Side-chain changes in a nanobody designed against glycolipid transfer protein 3

The target is isoform 2 of glycolipid transfer protein 3 from Mesangiospermae, or possibly one domain of it: MRLEKMWESDPLVYSNLVEILRKEAKEGSSRKPKSCSRAALWLTRAMDFTLALLQRLVKDMSQNMEQAIEECYNLTIKPWHGWISSAAFKVALKLVPNNNTFINVLAAKDETHQMVQDDITSLISLLIPLLSQLHSILELYEVSKLKSP

The starting binder is a 125-residue nanobody (VHH): QVQLVETGGGLVQTGGSLRLSCKASGRISLFDINGWFRQAPGKERDFVAKITLAIKKTIYADSVKGRFTISRDNASNMVYLLMNNLKPEDTAVYYCAAEVPDETQLSHSKVEDYWGQGTQVTVSS

This is the structural model for those sequences.
């Protein structure tokens, strides 16, 4: 009942995702390398990284971006990466623009750093409940699988 | 078991070209993430290249960018490293690698790392 009400209040994409995850759990295909369940899990992890980075930016708009990105990666993505992906991340990290360049790309014409910071704060407030819902959905199907010996 | 076997190493002159091949065998496909590493004597194993097939992305170490090309043939389960304009500092044992998803748990979906035995590449002056 509560999940049904959540579906009625959310975009059609949300209800389609739950339907796909339920189908794969029923078929026993959730853990296959190419499953939609694994794709959703990795997308959720990418969004966890993004939220962590935005939260750091809003607290310190002048921080070193290479270090911020590496620290956010270590907390969110790295535990799930193998040696190839971790090594490749280190190479890609060298291409991160400095803080001023990064903020200028985000800023609209005549937008101040405070206005960018306000925009980031608004985005964070949208992402937190979305990620909470995604994690809950993913955990539900993991718990359901464990109770089906 | 997944096995990776590199071939195509050898001796080549400076400025020359070489193509390494990596054949995957076993129960797990090399379908998505593959890479090459190299190790010179007395040095740490260094990253060379990564390919992520699903998103058609490649990443290269700065020292090889523009000279090396990683590719994959899905039909044959082969991964390649085309090495052009070779330099003496490219001399190393080259290792093929793969990341394969762990199929035992969804919520702790780690990857398993597999490595080949290596193939020697020697670039003479």
């Amino acid at each position: 009942m509560r999940l049904e009400k959540m579906w009625e209040s959310d975009p059609l994409v949300y209800s389609n995702l739950v339907e796909i995850l339920r189908k794969e759990a029923k078929e026993g295909s959730s853990r296959k390398p190419k499953s939609c369940s694994r794709a959703a899990l990795w997308l959720t992890r990418a969004m966890d990284f993004t939220l962590a980075l935005l939260q750091r930016l809003v607290k310190d708009m002048s921080q070193n971006m290479e270090q911020a990105i590496e620290e956010c990666y270590n907390l969110t993505i790295k535990p799930w990466h193998g040696w190839i992906s971790s090594a490749a991340f280190k190479v890609a990290l060298k291409l991160v623009p400095n803080n001023n360049t990064f903020i200028n790309v985000l800023a609209a014409k005549d937008e101040t750093h405070q206005m960018v910071q306000d925009d980031i704060t608004s985005l964070i407030s949208l992402l937190i409940p979305l990620l909470s819902q995604l994690h809950s959905i993913l955990e539900l199907y993991e718990v359901s699988k464990l109770k089906s010996p | 078991q997944v096995q990776l076997v590199e071939t195509g190493g050898g001796l080549v002159q400076t400025g020359g070209s070489l193509r390494l091949s990596c054949k995957a065998s076993g129960r797990i496909s090399l379908f998505d993430i593959n890479g090459w590493f190299r190790q010179a004597p007395g040095k740490e194993r260094d990253f060379v290249a990564k390919i992520t097939l699903a998103i058609k992305k490649t990443i290269y170490a700065d020292s090889v960018k523009g000279r090396f090309t990683i590719s994959r043939d899905n039909a044959s389960n082969m991964v390649y490293l085309l090495m052009n304009n070779l330099k003496p500092e490219d001399t190393a044992v080259y290792y093929c690698a793969a990341e394969v998803p762990d199929e035992t748990q969804l919520s702790h979906s780690k990857v398993e790392d597999y490595w080949g035995q290596g193939t020697q590449v020697t670039v003479s002056s």

The site is mostly helical. Target Gly82, Trp83, Ile84 and Ser85 form the start of a helix and meet binder Glu99 and Asp113, while binder Phe37, Phe47 and Ile59 cover the hydrophobic face formed by target Ile84, Ala87, Ala88 and Val91. CDR3 also reaches the target loop around Arg31 and Pro33 and the helices bearing Arg38, Leu41 and Glu142.

All structures and binding effects here come from computation, not experiment. Numbering is sequential along each chain and follows no antibody scheme. Each variant is made from and compared with the baseline, the best binder up to that point.

The Leu106His variant is predicted to bind about as well as the baseline, which stays in place. In CDR3, leucine lies against target Ser37, Arg38, Leu41 and Glu142. Histidine meets target Leu146 instead, and binder Ser107 loses its backbone hydrogen bond to Glu142. The loop may have more than one comparable way to settle.

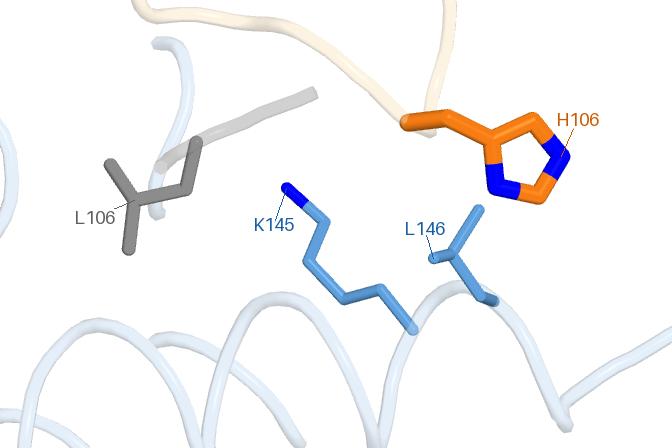
Leu106His near target Lys145 and Leu146, with the old binder laid onto the new pose, the old side chain gray, the new one orange and target residues blue. Each close-up shows one of several predicted models, with close polar atoms joined by dashes; a bond that most other predictions lack is treated as absent in the text.

With Glu99His/Glu103Tyr, the modelled hold on the target loosens sharply. In CDR3, Glu99 hydrogen-bonds to the backbone of target Gly82, Ile84 and Ser85 and to the Ser85 side chain, while Glu103 rests on target Pro33. The variant cannot be placed reliably. A carboxylate suits the exposed backbone NH groups at the start of a helix, so losing Glu99 is a plausible cause, though neither change is isolated.

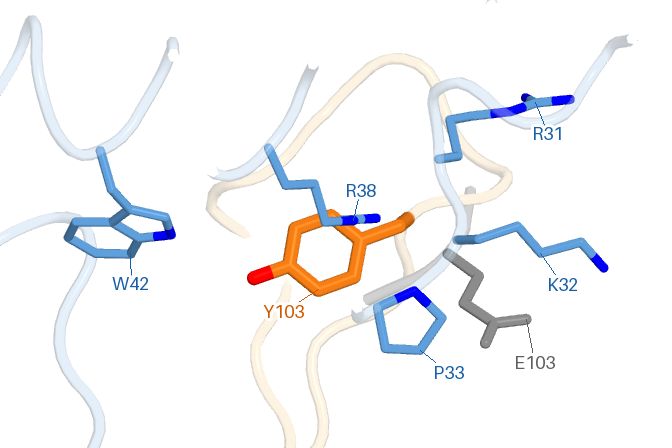
Glu103Tyr overlaid on the earlier pose, with target Arg31, Pro33 and Arg38.

Variant Glu99Gln/Asp113Gly is predicted to be strongly affinity-lowering. Asp113, also in CDR3, touches target Gly82 and Trp83 and hydrogen-bonds to the Trp83 backbone. No dependable pose emerges for the variant. Glutamine keeps the shape of glutamate without its charge and glycine has no side chain, so the loss of both acids at the helix start probably matters.

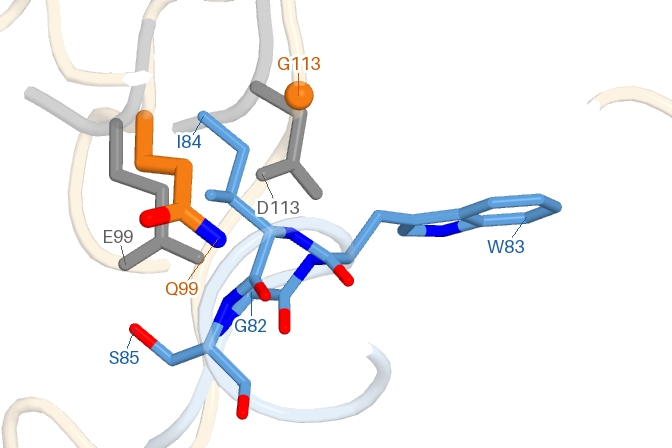
Glu99Gln/Asp113Gly overlaid on the earlier pose, with target Gly82 through Ser85.

The binder is altered by Gly35Arg, and its computed grip is thereby greatly loosened. Gly35 in CDR1 only grazes target Ile84, and the arginine variant has no well-defined pose. There is probably no room for a long, charged side chain beside this hydrophobic contact.

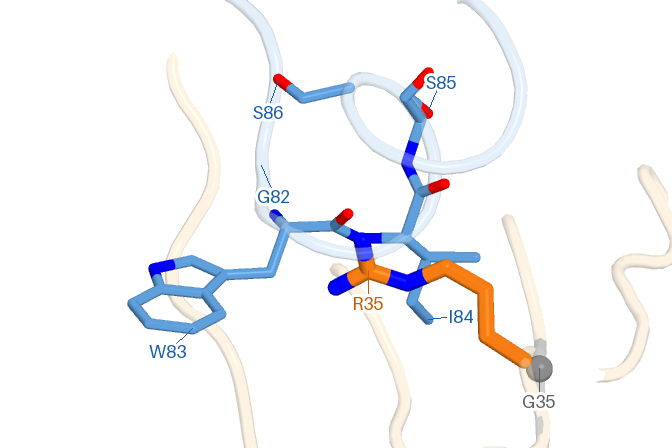
Gly35Arg overlaid on the earlier pose, with target Gly82 through Ser86.

The predicted interaction between the target and the Ile33Met/Ser107Asp variant suffers badly. Ile33 in CDR1 sits against target Ile84, and Ser107 in CDR3 bonds through its backbone to target Glu142. The new contacts are uncertain. Aspartate could be repelled by Glu142, or methionine could fit Ile84 less well.

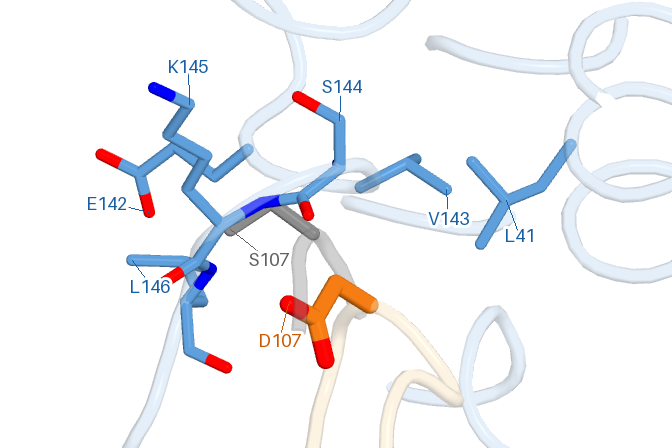
Ser107Asp with target Leu41, Glu142 and Leu146.

After Glu99Pro/Ser107Gly, the expected affinity is far lower. The variant has no trustworthy pose. Proline cannot reproduce the hydrogen bonds from Glu99 to the target helix start. Glycine could still make a backbone bond to target Glu142, but may leave CDR3 too flexible.

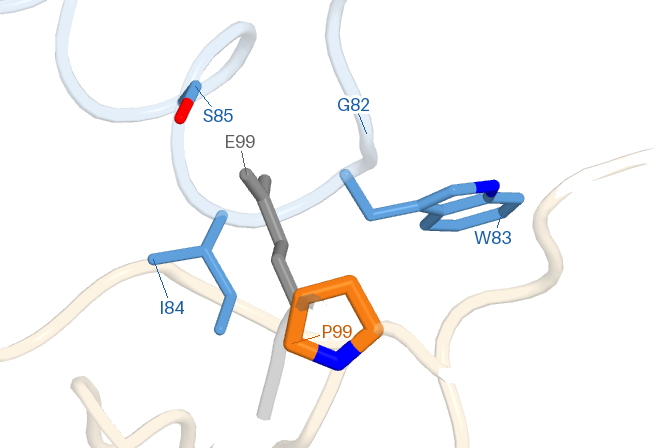
Glu99Pro overlaid on the earlier pose, with target Gly82 through Ser85.

The Thr104Glu variant is predicted to bind much like the baseline and is not kept. Thr104 in CDR3 makes a backbone hydrogen bond to target Arg31, whereas glutamate only brushes target Arg31 and Leu146. That bond appears dispensable.

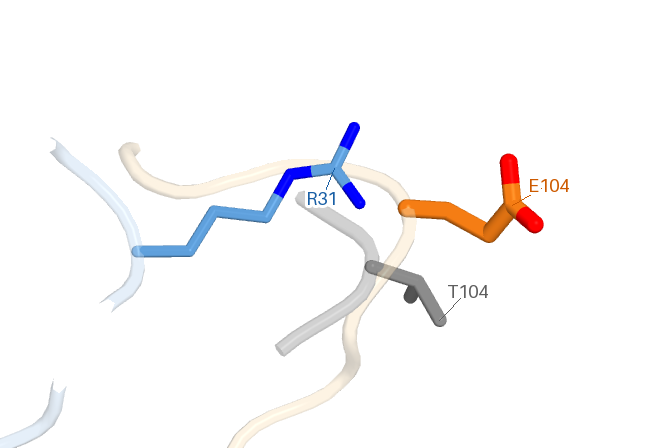
Thr104Glu beside target Arg31.

With Ala98Pro/Asp102Ser, the computed hold weakens greatly. In CDR3, Ala98 has slight contact with target Ile84, and the Asp102 backbone bonds to target Arg38. The variant's placement is unresolved. Proline may distort the backbone leading into binder Glu99, although a cost from the serine cannot be excluded.

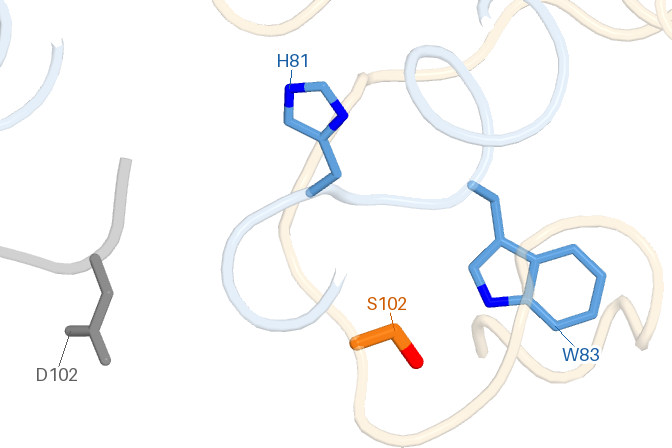
Asp102Ser overlaid on the earlier pose, with target His81 and Trp83.

Variant Gln105Glu/Ser107Tyr is predicted to be affinity-enhancing and becomes the baseline. Tyr107 keeps the serine's contacts with target Glu142 and spreads across target Leu41, His135, Leu138 and Glu139. It also hydrogen-bonds to His135 and, through its backbone, to target Arg45. A ring tipped with a hydroxyl suits this partly hydrophobic, partly polar surface. Gln105 lightly touches target Arg31 and Arg38, while Glu105 lies near the like charge of Glu142. Tyrosine is thus the likelier source of the gain, but it is not tested alone.

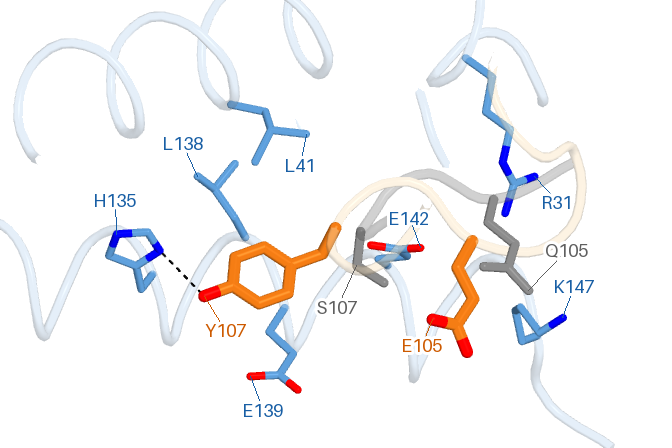
Gln105Glu/Ser107Tyr with target Leu41, His135, Leu138, Glu139 and Glu142.

The binder is altered by Asp32Leu/Glu99Pro, and its modelled grip becomes far looser. Asp32 in CDR1 rests against target Pro33, and neither replacement can be located with confidence. Proline again removes the carboxylate at the target helix start, the probable cause, though the leucine may contribute.

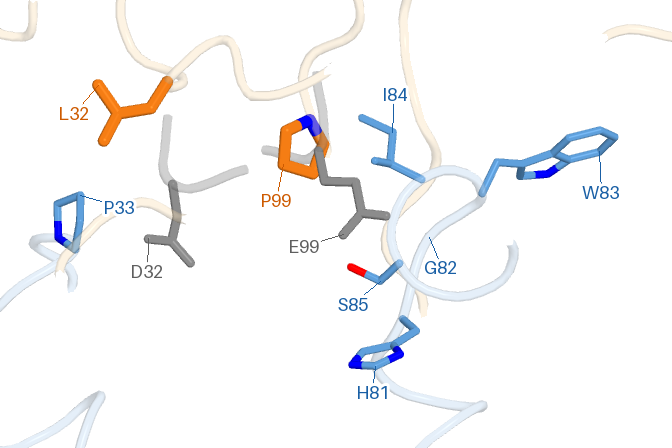
Asp32Leu/Glu99Pro overlaid on the earlier pose, with target Pro33 and His81 through Ser85.

The computed interaction between the target and the Ile33Ser/Asp113Leu variant suffers heavily. Ser33 only skims target Ile84 and Ser85, giving up the isoleucine's packing on Ile84. Leu113 contacts target Trp83 and Ile84 but lacks the aspartate's bond to the Trp83 backbone. Elsewhere, binder Tyr107 loses its backbone bond to target Glu142, and binder Glu105 is no longer close to that acid. The leucine's hydrophobic contact apparently cannot repay the combined losses.

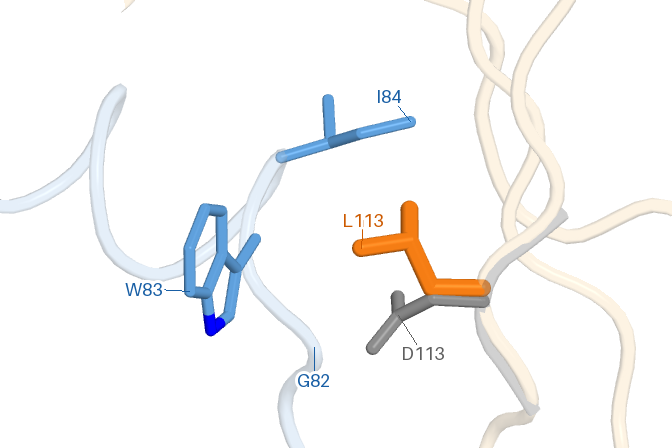
Asp113Leu with target Gly82, Trp83 and Ile84.

After His108Tyr, the predicted affinity is about the same, and the baseline stands. Both residues hydrogen-bond from CDR3 to target Glu139, which may explain the tolerance, although tyrosine loses the histidine's packing there. New hydrogen bonds to target Arg38 from binder Ser109 and the Glu105 backbone bring no clear advantage.

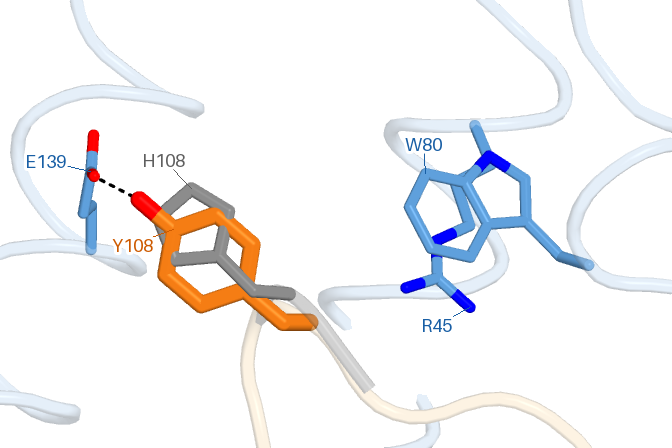
His108Tyr with target Arg45, Trp80 and Glu139.

The Ala98Leu variant is predicted to bind far worse than the baseline. Leucine, like alanine, hardly reaches target Ile84, but Lys50 in CDR2 loses its hydrogen bond and packing with target Ser85. The harm seems indirect, with the added bulk perhaps shifting neighbouring parts of the binder.

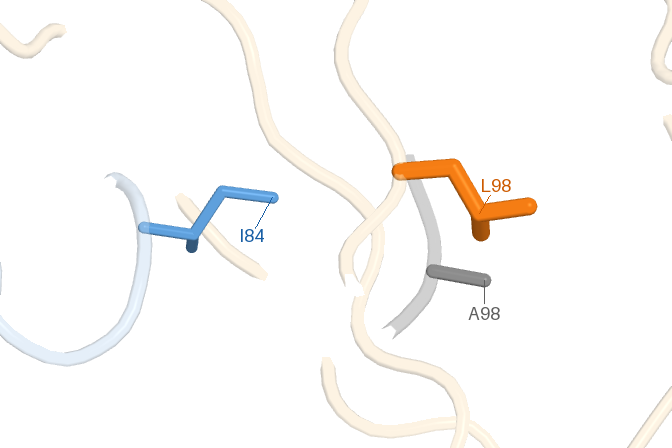
Ala98Leu beside target Ile84.

With Asp32Ser/Asp113Leu, the expected hold is much weaker. The changes replace the residues that meet target Pro33 and the Trp83 backbone, and no reliable pose results. Leucine cannot supply the aspartate's hydrogen bond, which again points to position 113 without separating it from position 32.

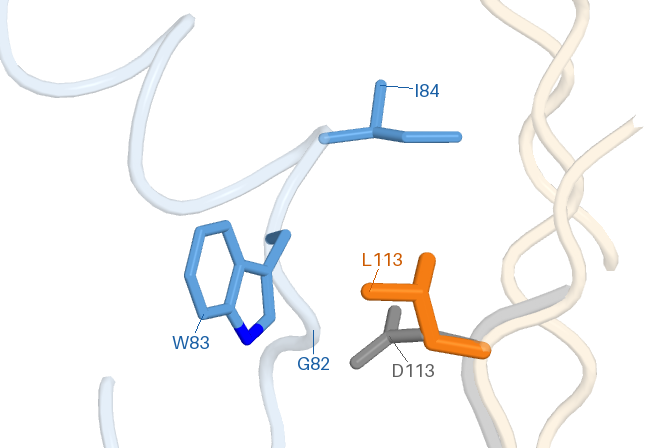
Asp113Leu overlaid on the earlier pose, with target Gly82, Trp83 and Ile84.

Variant Leu30Tyr/Asn34Asp is predicted to be roughly affinity-preserving and is not carried forward. In CDR1, Tyr30 retains the leucine's contact with target Arg31 and adds target Pro33, while position 34 stays at the fringe of target Ile84. The extra contact seems to offer little, unless the two changes offset each other.

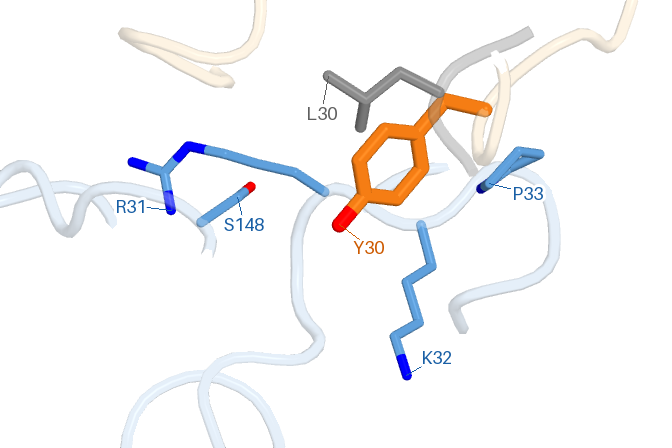
Leu30Tyr with target Arg31, Lys32, Pro33 and Ser148.

The binder is altered by Phe31Met, and its modelled grip tightens, making this variant the baseline. Both CDR1 side chains make only glancing contact with target Pro33, so the contacts do not explain the gain.

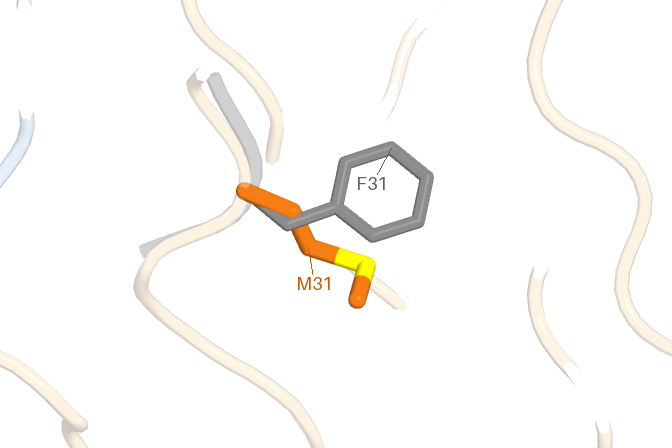
Phe31Met, with no target residue close enough to be drawn.

The best design overall carries Phe31Met/Gln105Glu/Ser107Tyr. It is predicted to bind far better than the starting binder, with moderate confidence in the modelled interface.

Its sequence is: QVQLVETGGGLVQTGGSLRLSCKASGRISLMDINGWFRQAPGKERDFVAKITLAIKKTIYADSVKGRFTISRDNASNMVYLLMNNLKPEDTAVYYCAAEVPDETELYHSKVEDYWGQGTQVTVSS

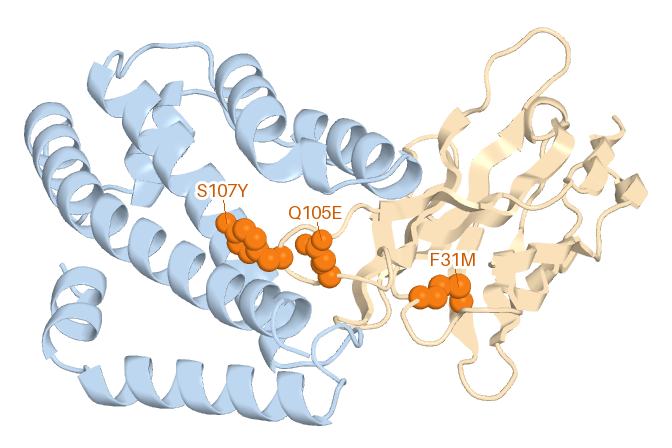
The whole final complex, with the target pale blue, the binder pale orange and the side chains changed by Phe31Met/Gln105Glu/Ser107Tyr as orange spheres.

The predictions favor a binder that offers hydrogen-bond acceptors to the target helix start at Gly82 through Ser85, as the acids Glu99 and Asp113 do. Every variant replacing either fares far worse, though always with a second change present. Around them, hydrophobic binder residues Ile33, Phe37, Phe47, Ile59, Ala97 and Trp115 cover the target face from Trp83 to Val91, and binder Lys50 bonds to target Ser85. Of these, only Ile33 is varied, so the case for the rest comes from modelled contacts.

The predictions also favor tyrosine at binder position 107, tested alongside Glu105, to fill the surface between target Leu41, His135 and Glu142, and methionine at binder position 31 for reasons that remain unclear. Binder positions 30, 34, 104, 106 and 108 tolerate the replacements tried. The changes to avoid are large side chains in place of binder Gly35 or Ala98 and, probably, loss of either acid at the helix start, proline at 98 or 99, or weaker packing against target Ile84.